A nanobody against the flagellar protein FlgA

The surface covered by this nanobody combined an acidic stretch, exposed leucines and glycines, and flanking arginines. It belonged to FlgA, the flagellar basal body P-ring formation protein of Parvularcula. Every structure and binding outcome described here was computed, not measured.

Target sequence: MGASASKIVALGIGIGLSCFSGAGAEVVAVRALPKGTVLSADMVETSKHGEATPLLGQQLRRPIYKGKPINLSDTEEPDLVERQSQVLVQFRRGGLLLTISGRALRSGGLGEQIPVLLDSRRQPLSARVVGHGTVEVGR

Starting nanobody: EVQLVESGGGQVETGGSLRLSCQASGSLSGPSRNAWFRQRPGKEREFVATIKWRDGKTTYGSSVKGRFTISRDNAKSTVYLQMNSLKPEDTAVYYCYAQRYRDESWGQGTQVTVSS

Predicted structure:
């Protein structure tokens, strides 16, 4: 099994937990990272192999200063809709699906309710994020 | 790259229950969003439920809230949809969904038919 055998051998422990070493793992920011940054490998430095993997692709909930550790609690799942971006707004009525262009007034991830503004309206509608750049107004 | 395979569909009477499973060929233990969507006959695909990897927080479409429960077993790389109190309008092809970063993956779908 070659190169993947670097972890500690769980000798004779029948109910050994995973090789997860959560509190011992340390992933630090190589530069100041603002809130909303989606983490990539070039933004972090690790003292242990593979320790950054759970963080990659996650979005920062708060800014992290250079050299400071990044924990899962500092992250959230990334958004599918960015604030101020164009979105397709879907309305379901009976058996019909109507799609209208609009603009998201808040960022949001799958399943989240966000306010959206249709091009011809002054009042936002609450819509649920259902895909990349796509929201659905409730039934 | 994650490949998703749904199972557990079938026929059930109104008021009955079914549990759908979605097996991933890749790991679900990392940061991902998992969801179920459905496509009812003659209609477009619609959102059913989603679960966050981080805290297990769930969100449901209004037509299924209180009746359906999404859950996830990271050790088995499996996402579940427990469907209770089924109605004829729940008849649809149900699709498993996973999003990692900005990449989306869909299953092939499994048919659920609820007879009156």
């Amino acid at each position: 099994m070659g190169a993947s055998a670097s972890k500690i051998v769980a000798l004779g422990i029948g109910i050994g937990l995973s090789c997860f070493s959560g509190a011992g793992a340390e992933v630090v920011a190589v530069r100041a990272l603002p809130k909303g940054t989606v983490l990539s490998a070039d933004m972090v430095e690790t003292s242990k192999h593979g320790e950054a993997t759970p963080l990659l692709g996650q979005q920062l909930r708060r800014p992290i200063y250079k050299g400071k550790p990044i924990n899962l609690s500092d992250t959230e799942e990334p958004d599918l809709v960015e604030r101020q971006s164009q979105v397709l707004v879907q309305f379901r009525r009976g058996g019909l699906l109507l799609t209208i262009s609009g603009r998201a007034l808040r960022s949001g991830g799958l399943g989240e309710q966000i306010p959206v503004l249709l091009d011809s309206r002054r009042q936002p509608l609450s819509a649920r994020v259902v895909g990349h750049g796509t929201v659905e107004v409730g039934r | 790259e994650v490949q998703l395979v749904e199972s557990g569909g079938g026929q059930v009477e109104t008021g009955g229950s079914l549990r759908l499973s979605c097996q991933a060929s890749g790991s679900l233990s990392g940061p991902s969003r998992n969801a179920w969507f459905r496509q009812r006959p003659g209609k477009e695909r619609e959102f059913v439920a989603t679960i966050k990897w981080r805290d297990g927080k769930t969100t449901y479409g209004s037509s299924v809230k209180g009746r359906f429960t999404i859950s996830r077993d990271n050790a088995k790389s499996t996402v579940y949809l427990q469907m209770n109190s089924l109605k004829p309008e729940d008849t649809a092809v149900y699709y498993c969904y996973a999003q990692r970063y900005r990449d989306e993956s869909w299953g092939q779908g499994t048919q659920v038919t609820v007879s009156s």

Numbering ran sequentially along each chain, without an antibody scheme. The nanobody's CDR1 and CDR2 loops gathered around target E77 and L110, CDR3 reached target L56, G57 and L110, and the framework lay against target R92 and R128. Each nanobody mutant was compared with the parent sequence, meaning the best design up to that point.

The first mutant changed R to E at position 33 and K to R at position 52. R33 had touched target E77, G109 and L110 and hydrogen-bonded to the P78 backbone, while K52 had touched target E77 and formed a salt bridge with E112. The pair was predicted to be affinity-reducing. No reliable pose emerged, but an acid beside target E77 could have been repelled.

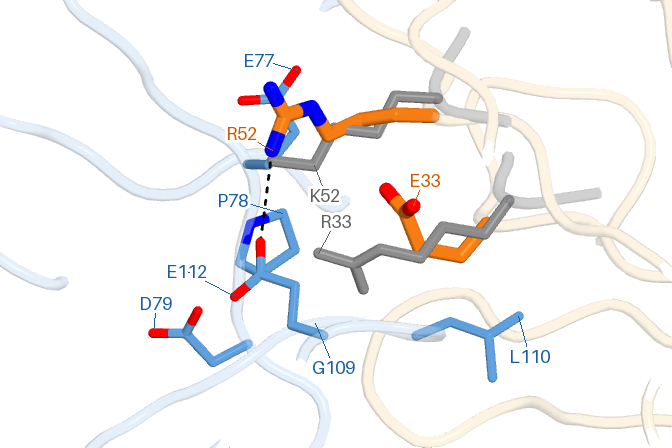
R to E at position 33 and K to R at position 52 near target E77 and E112, with old side chains gray, new ones orange and target residues blue. Throughout, dashed lines are the polar contacts of just the one model drawn; a bond that most other predictions lack is treated as absent in the text.

K to L at position 52 came with Q to Y at position 99, replacing the partner of target E112 and a glutamine that grazed target P78 and L80. The predicted strength of binding shrank. The complex was too uncertain to reveal new contacts.

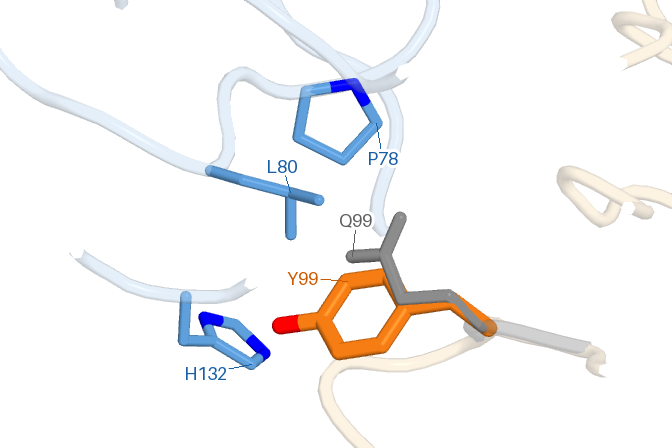
Q to Y at position 99, overlaid on the parent's pose, near target P78, L80 and H132.

Q to Y at position 99 was then made alone, at the same loose contact. This mutant was expected to roughly match the parent sequence, and it was not kept. Y99 rested against target L80. Its harmlessness implicated L52 in the previous loss, perhaps because leucine suited the acidic surroundings poorly.

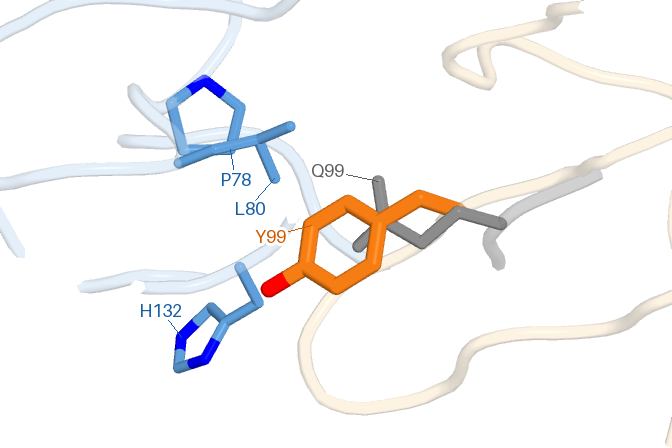
Q to Y at position 99 near target P78, L80 and H132.

P to I at position 31 and R to L at position 33 altered a contact with target Q58 and the arginine spanning target E77 and L110. Carrying both, the nanobody was predicted to bind worse. It could not be placed confidently, and losing either proline's rigidity or arginine's polar tip might have mattered.

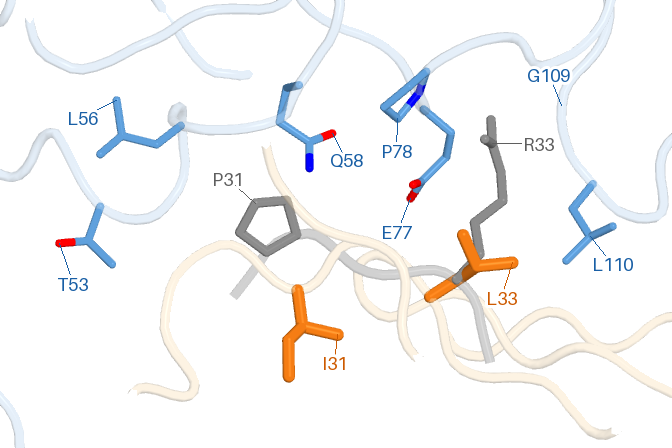
P to I at position 31 and R to L at position 33 near target Q58, E77 and L110.

R to L at position 33 was also paired with R to S at position 54, where arginine had hydrogen-bonded to target T75 and the L72 backbone. The prediction classed this pair as affinity-reducing. No dependable structure resulted, though leucine's inability to hydrogen-bond to target P78 was a plausible cause.

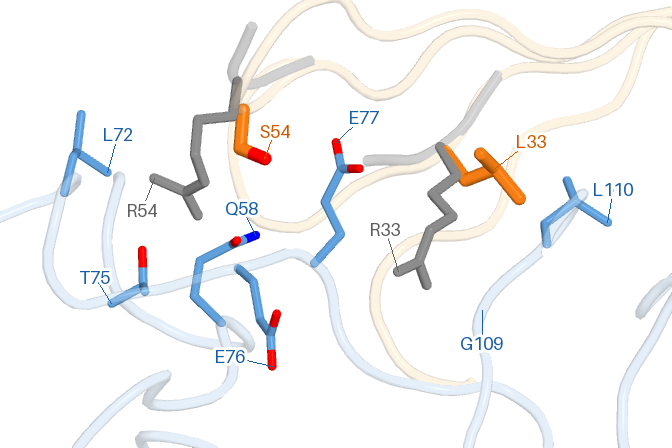
R to L at position 33 and R to S at position 54, overlaid on the parent's pose, near target L72, T75 and E77.

R to H at position 33 accompanied T to S at position 59, affecting the bond to target P78 and a contact with target G111. Computed binding weakened, and the pose was unresolved. Histidine may have been too short to reach where arginine had.

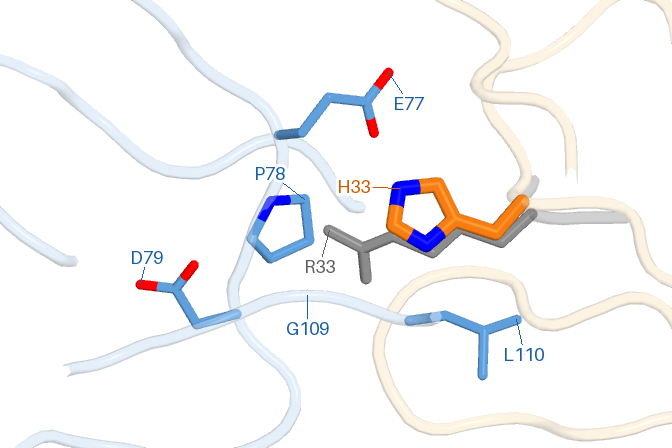
R to H at position 33 near target E77, P78 and L110.

R to M at position 33 and T to I at position 50 replaced two neighbours of target L110. The parent sequence remained the better predicted binder. The mutant's contacts were uncertain, but both mutations removed polar groups, suggesting that hydrophobicity alone was insufficient here.

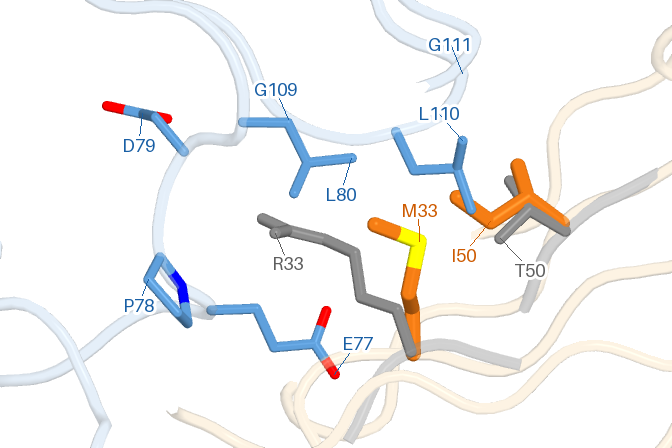
R to M at position 33 and T to I at position 50, overlaid on the parent's pose, near target P78 and L110.

D to S at position 55 was combined with T to Y at position 59. D55 had lacked a consistent partner, and T59 had touched target G111. With these mutations the nanobody was predicted to bind better, and it became the parent sequence. Y59 covered target G111 and E112, S55 made no lasting contact, and binder R54 lost its bonds to target T75 while touching S73. Either the broader ring or the removal of negative charge near an acidic surface could have helped.

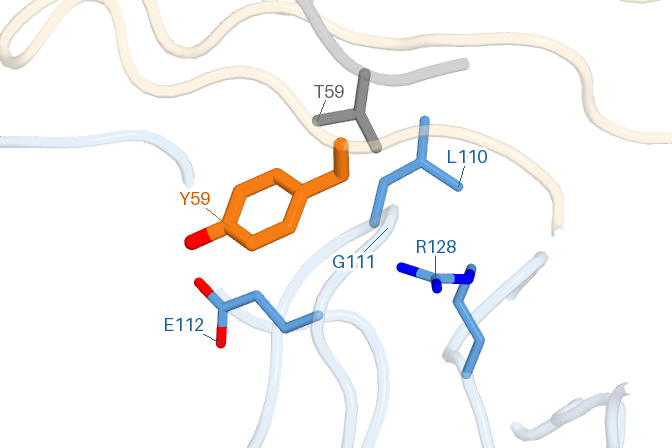
T to Y at position 59 near target G111, E112 and R128.

K to Q at position 52 and R to S at position 100 replaced the lysine paired with target E112 and an arginine without a regular partner. The modelled effect was strongly affinity-reducing. No trustworthy pose was found, but losing two positive charges may have weakened attraction to the acidic stretch.

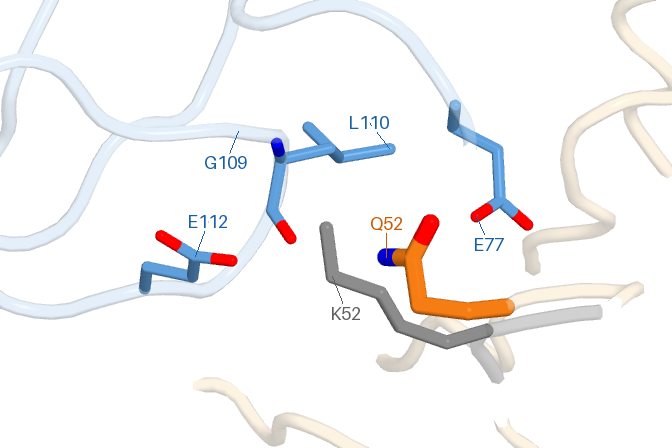
K to Q at position 52, overlaid on the parent's pose, near target E77 and E112.

Y to T at position 59 came with D to A at position 103. Y59 had lain on target G111 and E112, whereas D103 had no stable contact. Predicted binding strength fell sharply, and the placement became uncertain. The ring may have mattered in this parent, or D103 may have supported the shape of CDR3.

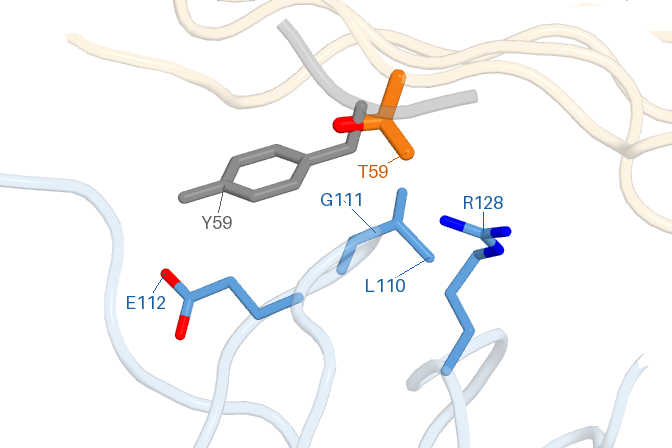
Y to T at position 59 near target G111 and E112.

R to Y at position 33 was joined by Q to Y at position 99. In this parent, R33 had touched target E77, L80 and L110 and bonded to the P78 backbone, while Q99 had no steady partner. The mutant was predicted to outperform the parent sequence by far, and replaced it. The pose shifted, with Y33 keeping those contacts and adding target G109, and Y99 meeting target L80. Tyrosine at 33 probably suited the site by combining a broad ring with a far-reaching hydrogen-bond donor. Y99 alone had been neutral earlier, which pointed to Y33, although the two might have cooperated.

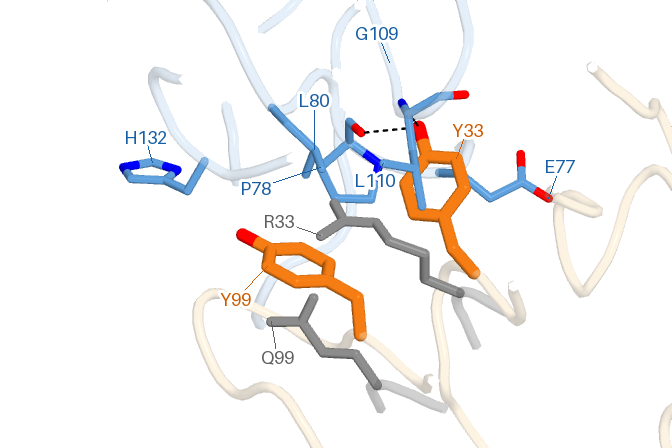
R to Y at position 33 and Q to Y at position 99 near target P78, L80 and L110.

R to S at position 54 and Y to T at position 59 followed. R54 had hydrogen-bonded to target Q58, L72, T75 and E77, and Y59 to target E112. Carrying both, the nanobody was predicted to bind much like the parent sequence, which was retained. S54 bonded to target E77, T59 touched target G111, and binder P31 gained contacts, possibly offsetting those lost.

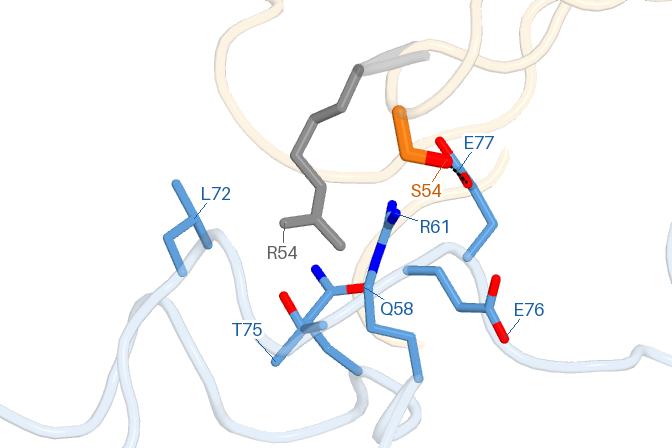
R to S at position 54 near target Q58, T75 and E77.

T to Y at position 50 and R to I at position 100 changed a contact with target L110 and a hydrogen bond to the target T53 backbone. They were computed to be strongly affinity-reducing. Without a credible pose, crowding by the tyrosine and loss of the arginine both remained possible causes.

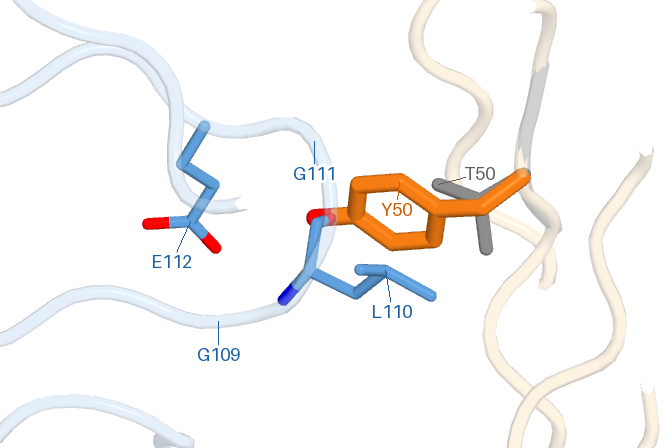
T to Y at position 50, overlaid on the parent's pose, near target L110 and G111.

Y to H at position 101 and R to G at position 102 altered residues resting on target G57 and H132, respectively. The expected strength of binding declined. H101 still met target G57, but G102 held no lasting contact, and hydrogen bonds to target T75 and E112 disappeared elsewhere. Glycine may have both sacrificed packing and loosened CDR3.

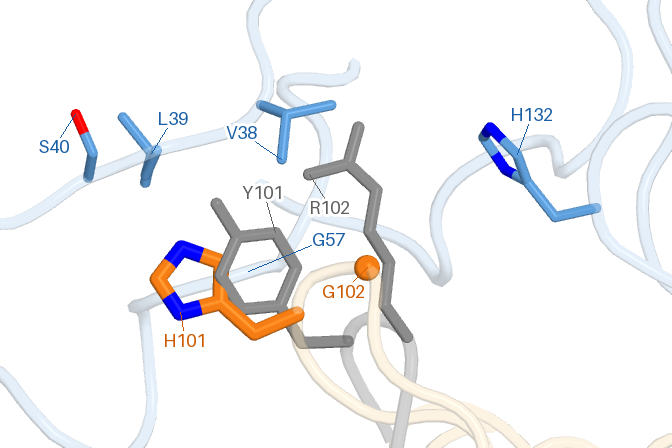
Y to H at position 101 and R to G at position 102 near target G57 and H132.

S to N at position 32 was paired with Y to T at position 59. S32 had touched target E77 and P78, and Y59 target G111 and E112. This mutant was predicted to surpass the parent sequence and was carried forward. N32 kept serine's contacts and added a hydrogen bond to target Q58, while T59 touched only target G111 and binder K52 lost its salt bridge. Asparagine's longer reach was a plausible source of the gain, though it was not tested alone.

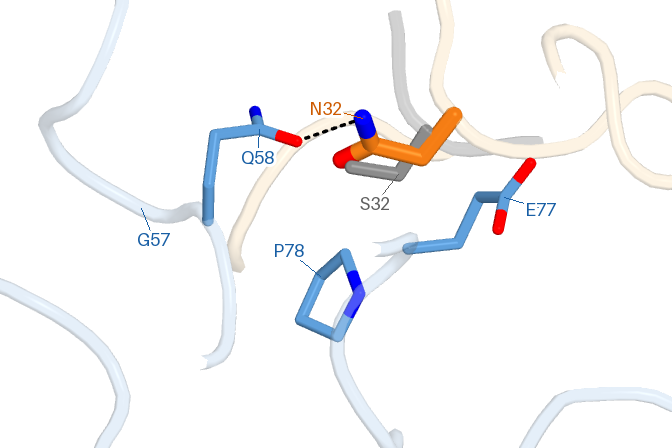
S to N at position 32 near target Q58, E77 and P78.

W to I at position 53 replaced a tryptophan that only brushed target E77. Carrying it, the nanobody was predicted to bind better, and it became the parent sequence. I53 touched target E77 just as lightly, so the contacts did not explain the gain.

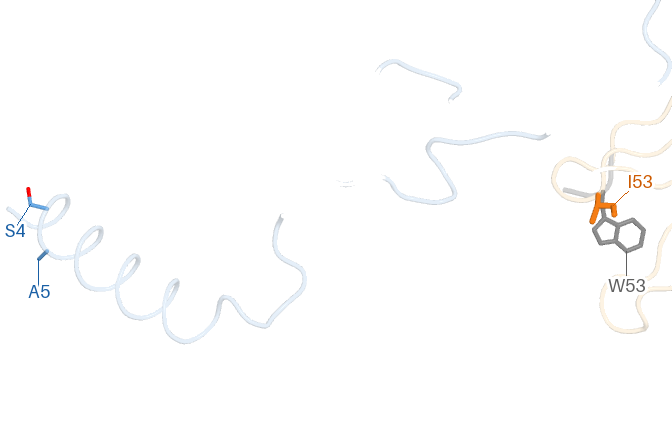
W to I at position 53 with target S4 and A5.

Y to V at position 99 came with Y to R at position 101. Y99 had touched target L80 and hydrogen-bonded to H132, while Y101 had covered target V38, G57 and P78. The pair was predicted to be affinity-reducing. V99 kept its packing partners but lost the bond, and binder E104 also lost its bond to target H132. R101 left target G57 but gained a salt bridge with E82 and a backbone bond to H132, which apparently did not make up for the two tyrosines.

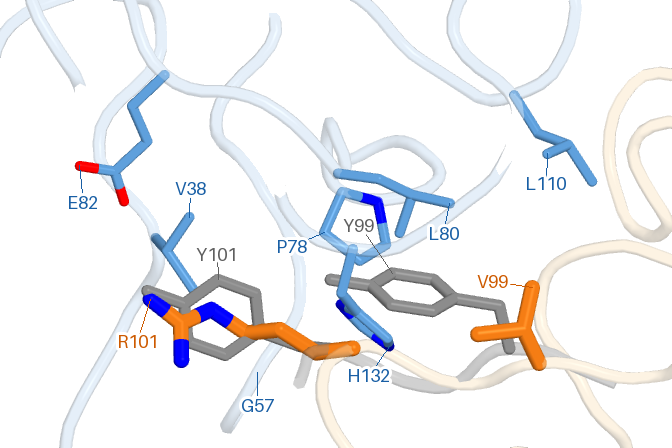
Y to V at position 99 and Y to R at position 101 near target L80, E82 and H132.

The best design overall carried N32, Y33, I53, S55 and Y99, with position 59 restored to threonine. Its interface was modelled confidently, and it was predicted to bind far better than the starting nanobody.

Final sequence: EVQLVESGGGQVETGGSLRLSCQASGSLSGPNYNAWFRQRPGKEREFVATIKIRSGKTTYGSSVKGRFTISRDNAKSTVYLQMNSLKPEDTAVYYCYAYRYRDESWGQGTQVTVSS

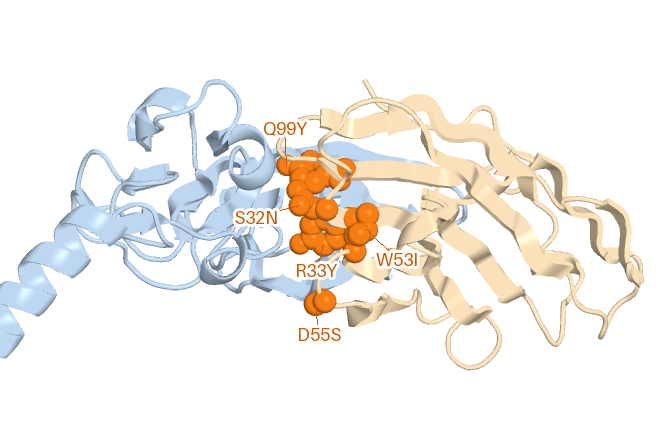
The final complex, with the target pale blue, the nanobody pale orange and side chains differing from the start as orange spheres.

Taken together, the predictions favored a tyrosine at binder position 33, able to pack against target L80 and L110 while bonding to the P78 backbone, beside an asparagine at 32 reaching target Q58. In CDR2 they favored keeping the small T50 against target L110 and K52 beside target E77, with isoleucine at 53 and an uncharged serine at 55. Positions 54 and 59 tolerated smaller residues once Y33 and Y99 were present. In CDR3 they favored tyrosines at 99 and 101 and arginines at 100 and 102. The choices to avoid, inferred from paired mutations, were acidic, aliphatic or histidine side chains at 33, bulk at 50, loss of charge at 52, and replacement of those CDR3 tyrosines and arginines.